Editing a minibinder against a Geodermatophilaceae PIN domain protein

The target is a toxin-system PIN domain protein from Geodermatophilaceae.

Target sequence: MIVLDASALLALIKQEPGWDVVATAAAAEDATVSSVNYSETLQKAARLGVQPELVDSHLDALGITVSQFGRLDARLAASFYRHGSDLSLGDRACLALARNLSSPAYTADRAWLNWASQLAVEVRVIRGAAT

Starting binder: QRLFRMVVEYLELARRAKNPRIKRILERLRDLFIKASGKLEEREDDDDDDDDDDDDVMDEEQARELFNWLESYHDLIVDLMKKQ

Computed backbone of the complex, before any changes:
């Protein structure tokens, strides 16, 4: 299973750089997104003129599920908080879901690599990979 | 045209897919294409039916972006099927 953050999901929908990495992974394995990151995706997509129903059509076609941000996720996301870190609640929600599912987190944010080993989450950055 | 060709190609890929996950994705993409095409044709006809806002889910520019997206995804899926 793989877990997508809002940046990875938006890249997939808008075919931004790295969308092919996300699309390849979602075709190979079950994919999910935290409801927190789903909400972020809808907000950003709306600003780009993409309606929620169209976002949902992409998710449904690719079999990408929306995972509820539940009590277990919330507890783990709280434990990921570090003073001075740039990890938002949305970032920690994605990372917590990935940890709870023992699954890699996909993101466009290379800063997550600084946290991968410390949080025991496999992080895969969707762009910046050298050819 | 391009839309019809893409539907046919997704159908053929779904028939040949060995991976049941890829097969299901291809079938859902085919269904999305068919549904979107049917709605676009109905909305563009001069039947003078009620133009409810529910059909505004995809305007002409968004439909073009979806078609381009599906073309790019087709090439990626073909590549994935070769690796299996």

All structures and binding outcomes here are computed predictions, not measurements.

Would the R21M + V57Q candidate outcompete the starting binder?

Prediction: No, plausibly it would lose. In the starting binder, R21 on helix 2 hydrogen-bonds to the backbone of target A26 and E29 and forms a salt bridge with D30, while loop residue V57 rests against target E53. The candidate cannot be placed reliably, but methionine could not supply arginine's polar contacts, which may contribute.

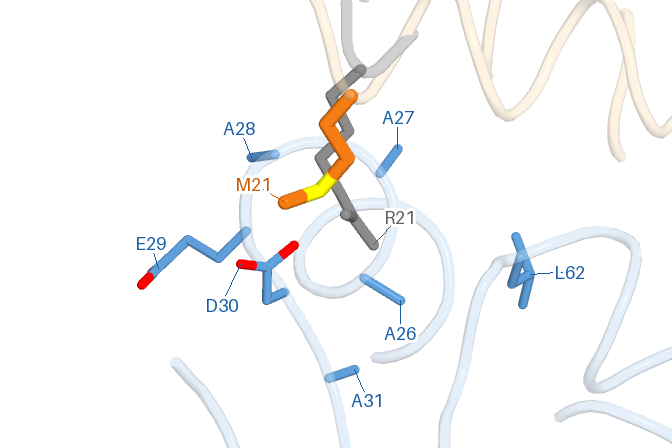
Binder edit R21M near target A26 to A31 and L62, with the old side chain gray, the new one orange and target residues blue. Throughout, dashed lines are the polar contacts of just the one model drawn; the text counts only contacts that most of the models share.

What's the likely effect of I25V + Q62D?

Prediction: Likely a loss in binding. Binder I25, on helix 2, lies against target A27 and L62, and binder Q62, on helix 3, hydrogen-bonds to the backbone of target G49. Valine is shorter and aspartate cannot donate that bond, but the candidate's pose is too uncertain to confirm either explanation.

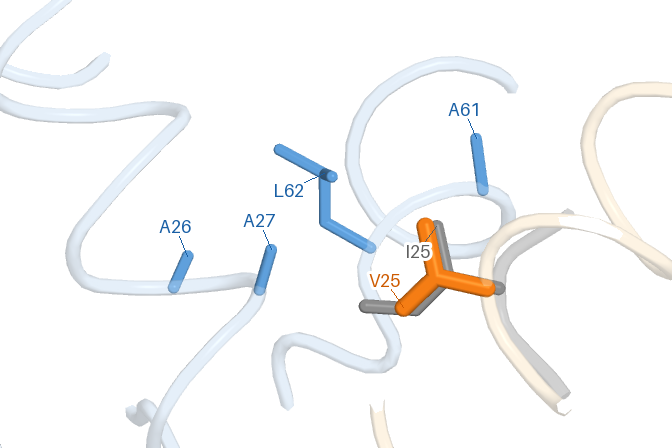
Binder edit I25V beside target A26, A27, A61 and L62.

What happens to binding with V57I + W69A?

Prediction: Binding increases. Binder W69, on helix 3, hydrogen-bonds to the backbone of target L12 and leans on Q15 and H58. Alanine only grazes the latter pair, and binder I57 lacks valine's steady contact with target E53. However, binder Y73 gains contact with target L12 and a hydrogen bond to H58, so removing the bulky ring may let it settle better. Both edits carry forward in what is now the current lead.

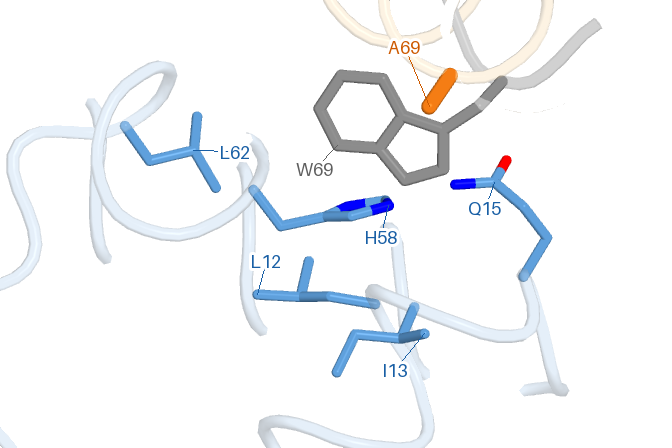
Binder edit W69A beside target L12, Q15 and H58.

Would I25L + Q62N outcompete the current lead?

Prediction: Plausibly not; they look evenly matched. Binder L25 reaches target L62 as well as A27. Binder N62 keeps the bond to target G49 and adds hydrogen bonds to Q51, while binder R21 loses its packing against target D30. The added contacts bring no clear advantage, and neither edit is kept.

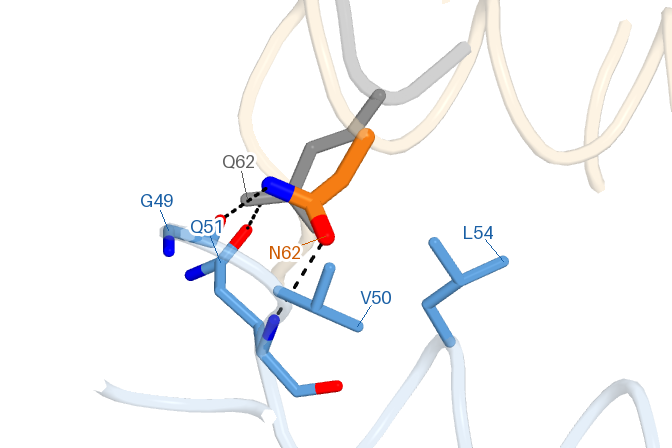
Binder edit Q62N beside target G49, V50, Q51 and L54.

What's the likely effect of I25V + L80Q?

Prediction: Likely a large loss in binding. Binder V25 only brushes target A27, where isoleucine sits snugly. On helix 3, binder Q80 skims target T24 and A27, as leucine does. Binder Y73 and L76 lose packing against target H58 and W19, respectively, suggesting a looser nonpolar interface for which either edit could be responsible.

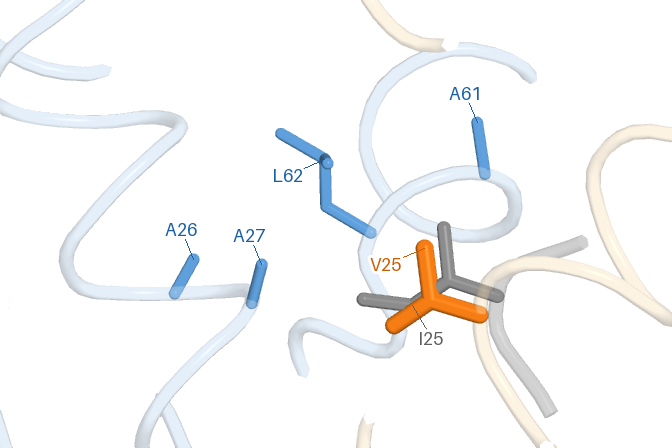
Binder edit I25V near target A27, A61 and L62.

What happens to binding with Q62N + S72K?

Prediction: Binding increases. The shorter amide of binder N62 again adds hydrogen bonds to target Q51, and binder loop residues M58 and D59 engage target L54 and Q51. On helix 3, binder K72 trades serine's hydrogen bond to target Q15 for packing against it, while still touching W19. Since Q62N gives no predicted gain alongside I25L, its partner edit seems to matter. Both edits join the current lead.

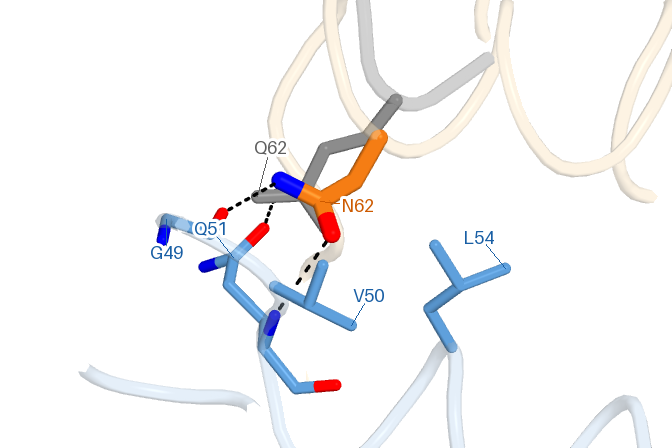
Binder edit Q62N near target G49, Q51 and L54.

Would L32K + Y73W outcompete the current lead?

Prediction: No, plausibly it would lose by a wide margin. Binder Y73, on helix 3, nestles among target L12, W19, A23, H58, A61 and L62 and hydrogen-bonds to H58. Tryptophan loses that bond and touches only W19, H58 and A61, suggesting a poorer fit. On helix 2, binder K32 gives up leucine's contact with target A61 and forms a salt bridge to D60, which does not rescue the pair.

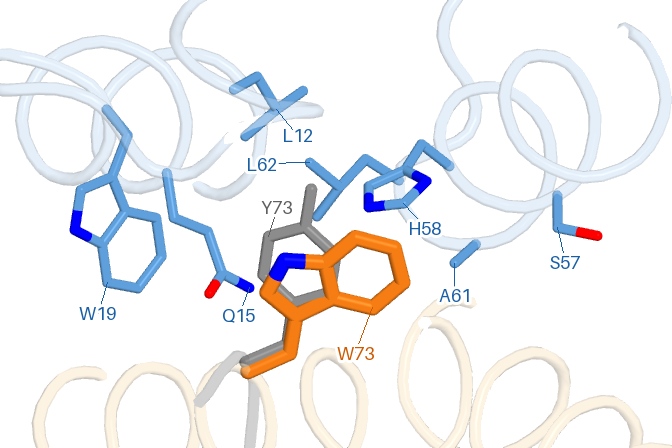
Binder edit Y73W among target L12, W19, H58, A61 and L62.

What's the likely effect of A69L + Y73F?

Prediction: Likely a large loss in binding. Binder L69 meets target H58 more fully than alanine does. Binder F73, lacking tyrosine's hydroxyl, loses the hydrogen bond to target H58 and the packing against A23, H58 and A61. The binder loop also sheds contacts. The missing hydroxyl, renewed bulk at position 69, or both may be the cause.

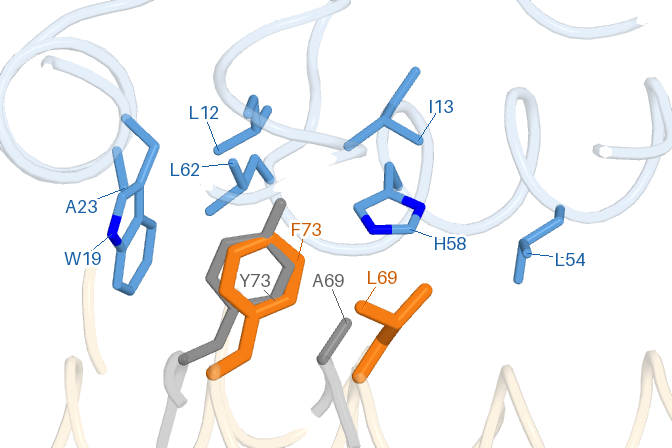
Binder edits A69L + Y73F among target L12, W19, H58 and L62.

What happens to binding with D59P + Y73G?

Prediction: Binding decreases sharply. The modelled complex has no dependable arrangement, so only the old contacts offer clues. Glycine removes the ring that binder Y73 sets between target W19 and H58. Proline restricts the loop and has no backbone NH, which could disrupt the backbone hydrogen bond between binder D59 and target Q51.

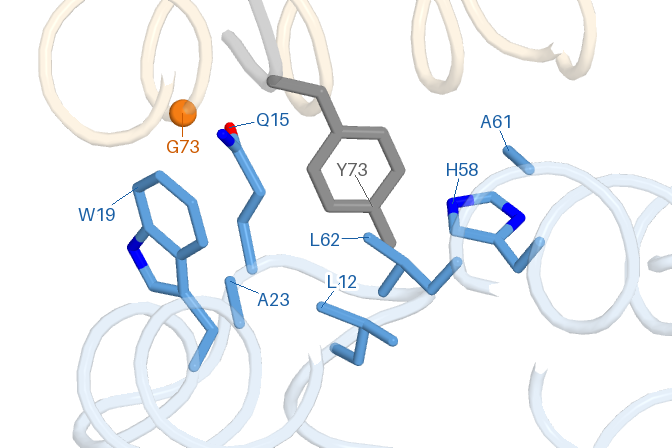
Binder edit Y73G among target L12, W19, A23 and H58.

Would R21S + K72V outcompete the current lead?

Prediction: No, plausibly it would fall far behind. Binder R21 stretches along target A27 to D30, whereas serine scarcely reaches A27 and forms no salt bridge. Binder V72 keeps target W19 but loses Q15, and binder Y73 slips from target W19 and A23. Both replacements may simply be too short.

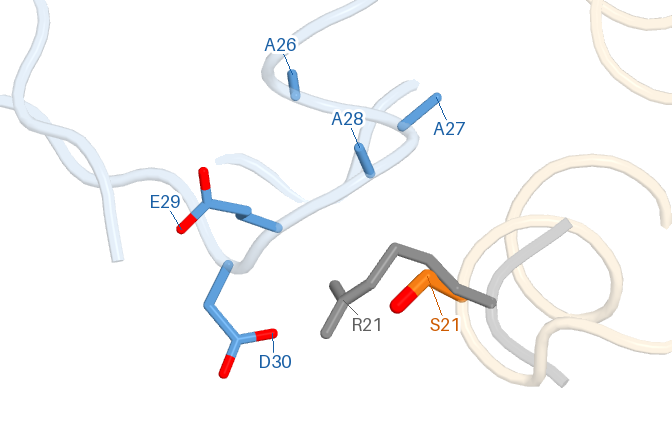
Binder edit R21S beside target A26 to D30.

What's the likely effect of R21L + L32F?

Prediction: Likely a large loss in binding. Leucine cannot reproduce the salt bridge from binder R21 to target D30, and phenylalanine may fit poorly where binder L32 meets target S57 and A61. These remain inferences, as the candidate's position on the target is uncertain.

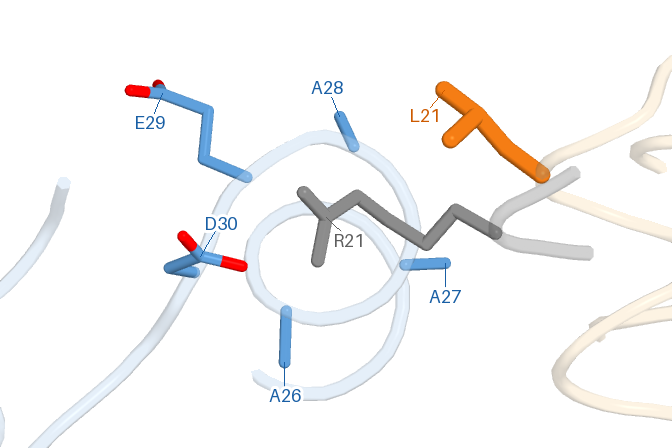
Binder edit R21L beside target A26 to D30, with the candidate laid onto the earlier design's pose.

What happens to binding with L32F + L66F?

Prediction: Binding decreases steeply. Binder F32 loses leucine's hold on target S57 and A61 and finds no steady replacement. On helix 3, binder F66 keeps target L54 and S57 and adds H58. Despite new polar contacts elsewhere, binder N62 loses a hydrogen bond to target Q51 and binder Y73 leaves target A23. The larger rings may shift how the helices sit.

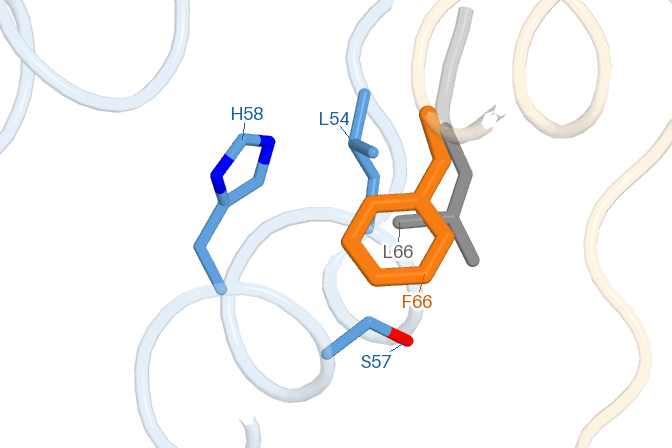
Binder edit L66F beside target L54, S57 and H58.

Would D56H + M58H outcompete the current lead?

Prediction: No, plausibly it would lose. Binder loop position 56 makes no lasting contact before or after. Binder M58 lies against target E53 and L54, whereas its replacement merely brushes Q51. Hydrogen bonds from binder D59 to target Q51 and from binder N62 to target G49 also disappear, so methionine's flexible, nonpolar chain may help seat this region.

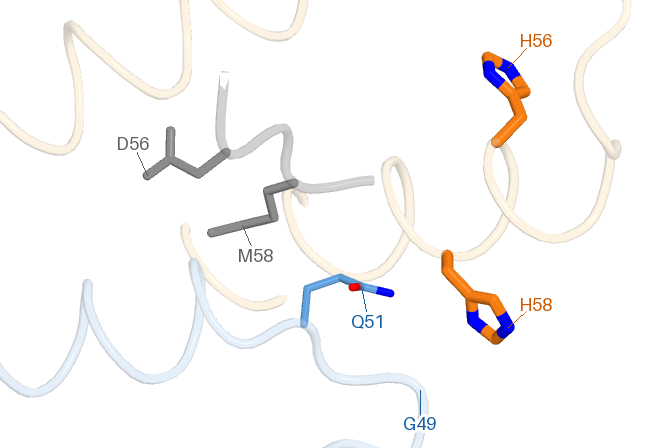
Binder edits D56H + M58H near target G49 and Q51, with the old binder laid onto the new pose.

What's the likely effect of R28S + Y73A?

Prediction: Likely a large loss in binding. Serine shortens binder R28, which rests on target A61 from helix 2, and alanine strips binder Y73 of its ring and hydroxyl. No trustworthy pose emerges, but vacating the tyrosine's site is a plausible cause.

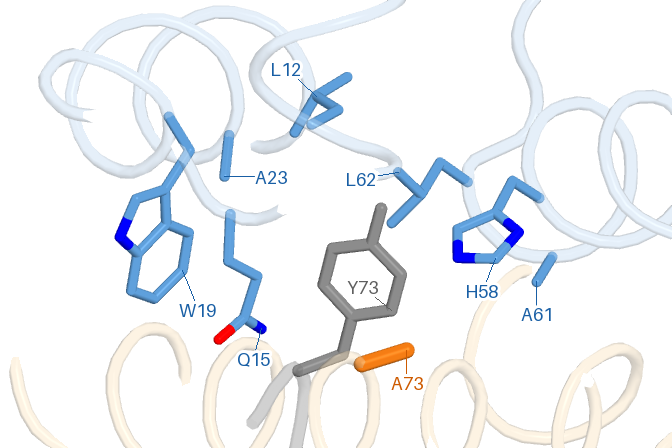
Binder edit Y73A among target L12, W19, A23 and H58.

What happens to binding with R21K + L32K?

Prediction: Binding decreases greatly. Binder K21 stays along target A27 to E29 and bonds to the A26 backbone, but loses the D30 salt bridge despite keeping the charge. Binder K32 again exchanges target A61 for a salt bridge with D60. Arginine's reach, leucine's nonpolar fit, or both may be worth more than the new bonds.

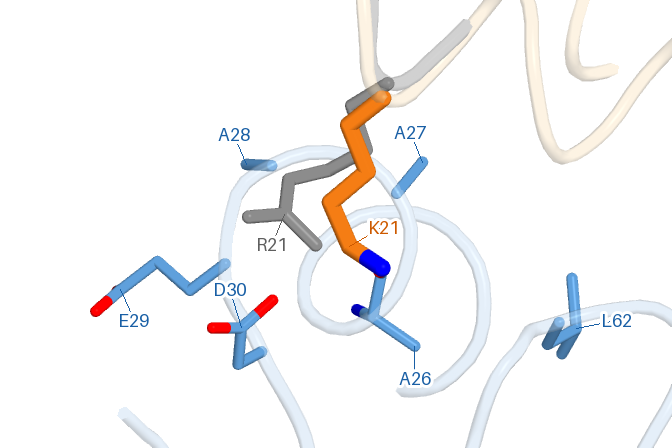
Binder edit R21K beside target A26 to D30 and L62.

Would R28E + Y73I outcompete the current lead?

Prediction: No, plausibly it would lose heavily. Binder E28 still touches target A61 but brings a negative charge close to D60, where repulsion is expected. Binder I73 only skims target W19, H58 and L62 and cannot make tyrosine's hydrogen bond. Either change could be costly.

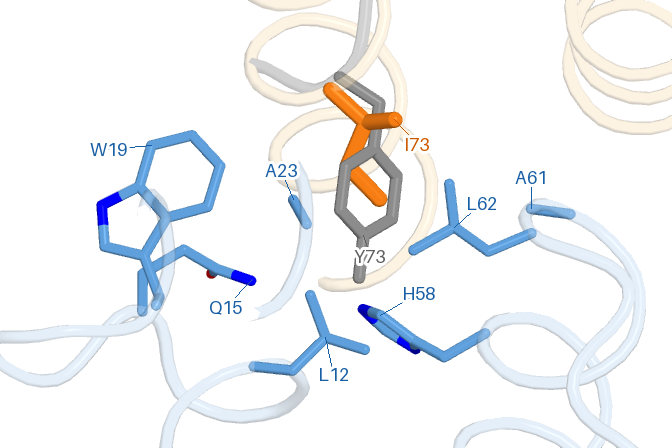
Binder edit Y73I among target W19, H58 and L62.

What's the likely effect of R28N + E65L?

Prediction: Likely a gain in binding. Binder N28 preserves the contact with target A61, and its neutral amide adds a hydrogen bond to the D60 backbone. On helix 3, binder L65 settles against the nonpolar side chain of target L54, which glutamate hardly meets. Either edit could account for the gain, and both join the current lead.

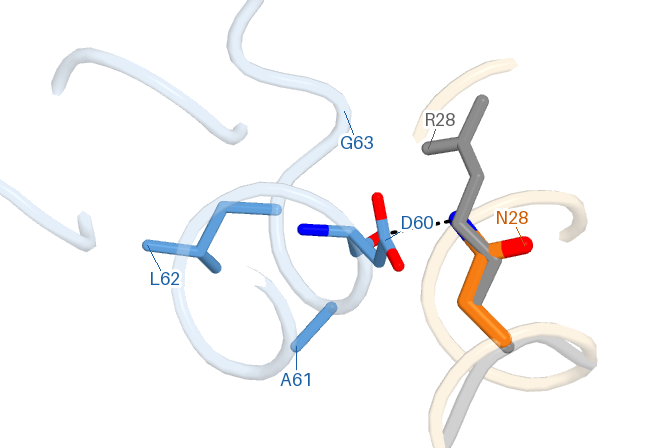
Binder edit R28N beside target D60 to G63.

The best design overall carries R28N + V57I + Q62N + E65L + W69A + S72K. It is predicted to bind far better than the starting binder, and its interface is modelled with confidence.

Final binder: QRLFRMVVEYLELARRAKNPRIKRILENLRDLFIKASGKLEEREDDDDDDDDDDDDIMDEENARLLFNALEKYHDLIVDLMKKQ

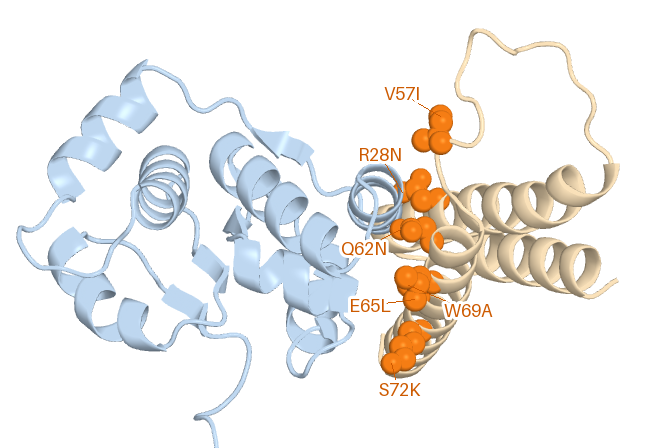
The whole final complex, with the target pale blue, the binder pale orange and side chains that differ from the start as orange spheres.

The predictions favor tyrosine at binder position 73, with its ring among target L12, W19, A23, A61 and L62 and a hydrogen bond to H58. Every candidate replacing it fares far worse, though each carries another edit too. Elsewhere on binder helix 3, they favor a small alanine at 69, a long lysine at 72 across target Q15 and W19, and leucines at 65 and 66 against target L54 and at 76 against target W19 and A23. Target Q51 is well served by the short amide of binder N62 and the loop backbone at binder I57 and D59, with binder M58 covering target E53 and L54.

On binder helix 2, the predictions favor arginine at 21 to reach target D30, a neutral amide at 28 for the target D60 backbone, and aliphatic side chains at 25, 29 and 32 against target A27, A61 and S57. With the caution that all edits come in pairs, they argue against replacing binder R21, M58 or Y73, shortening I25 to valine, putting lysine or phenylalanine at 32, or placing an acidic side chain at 28 or 62.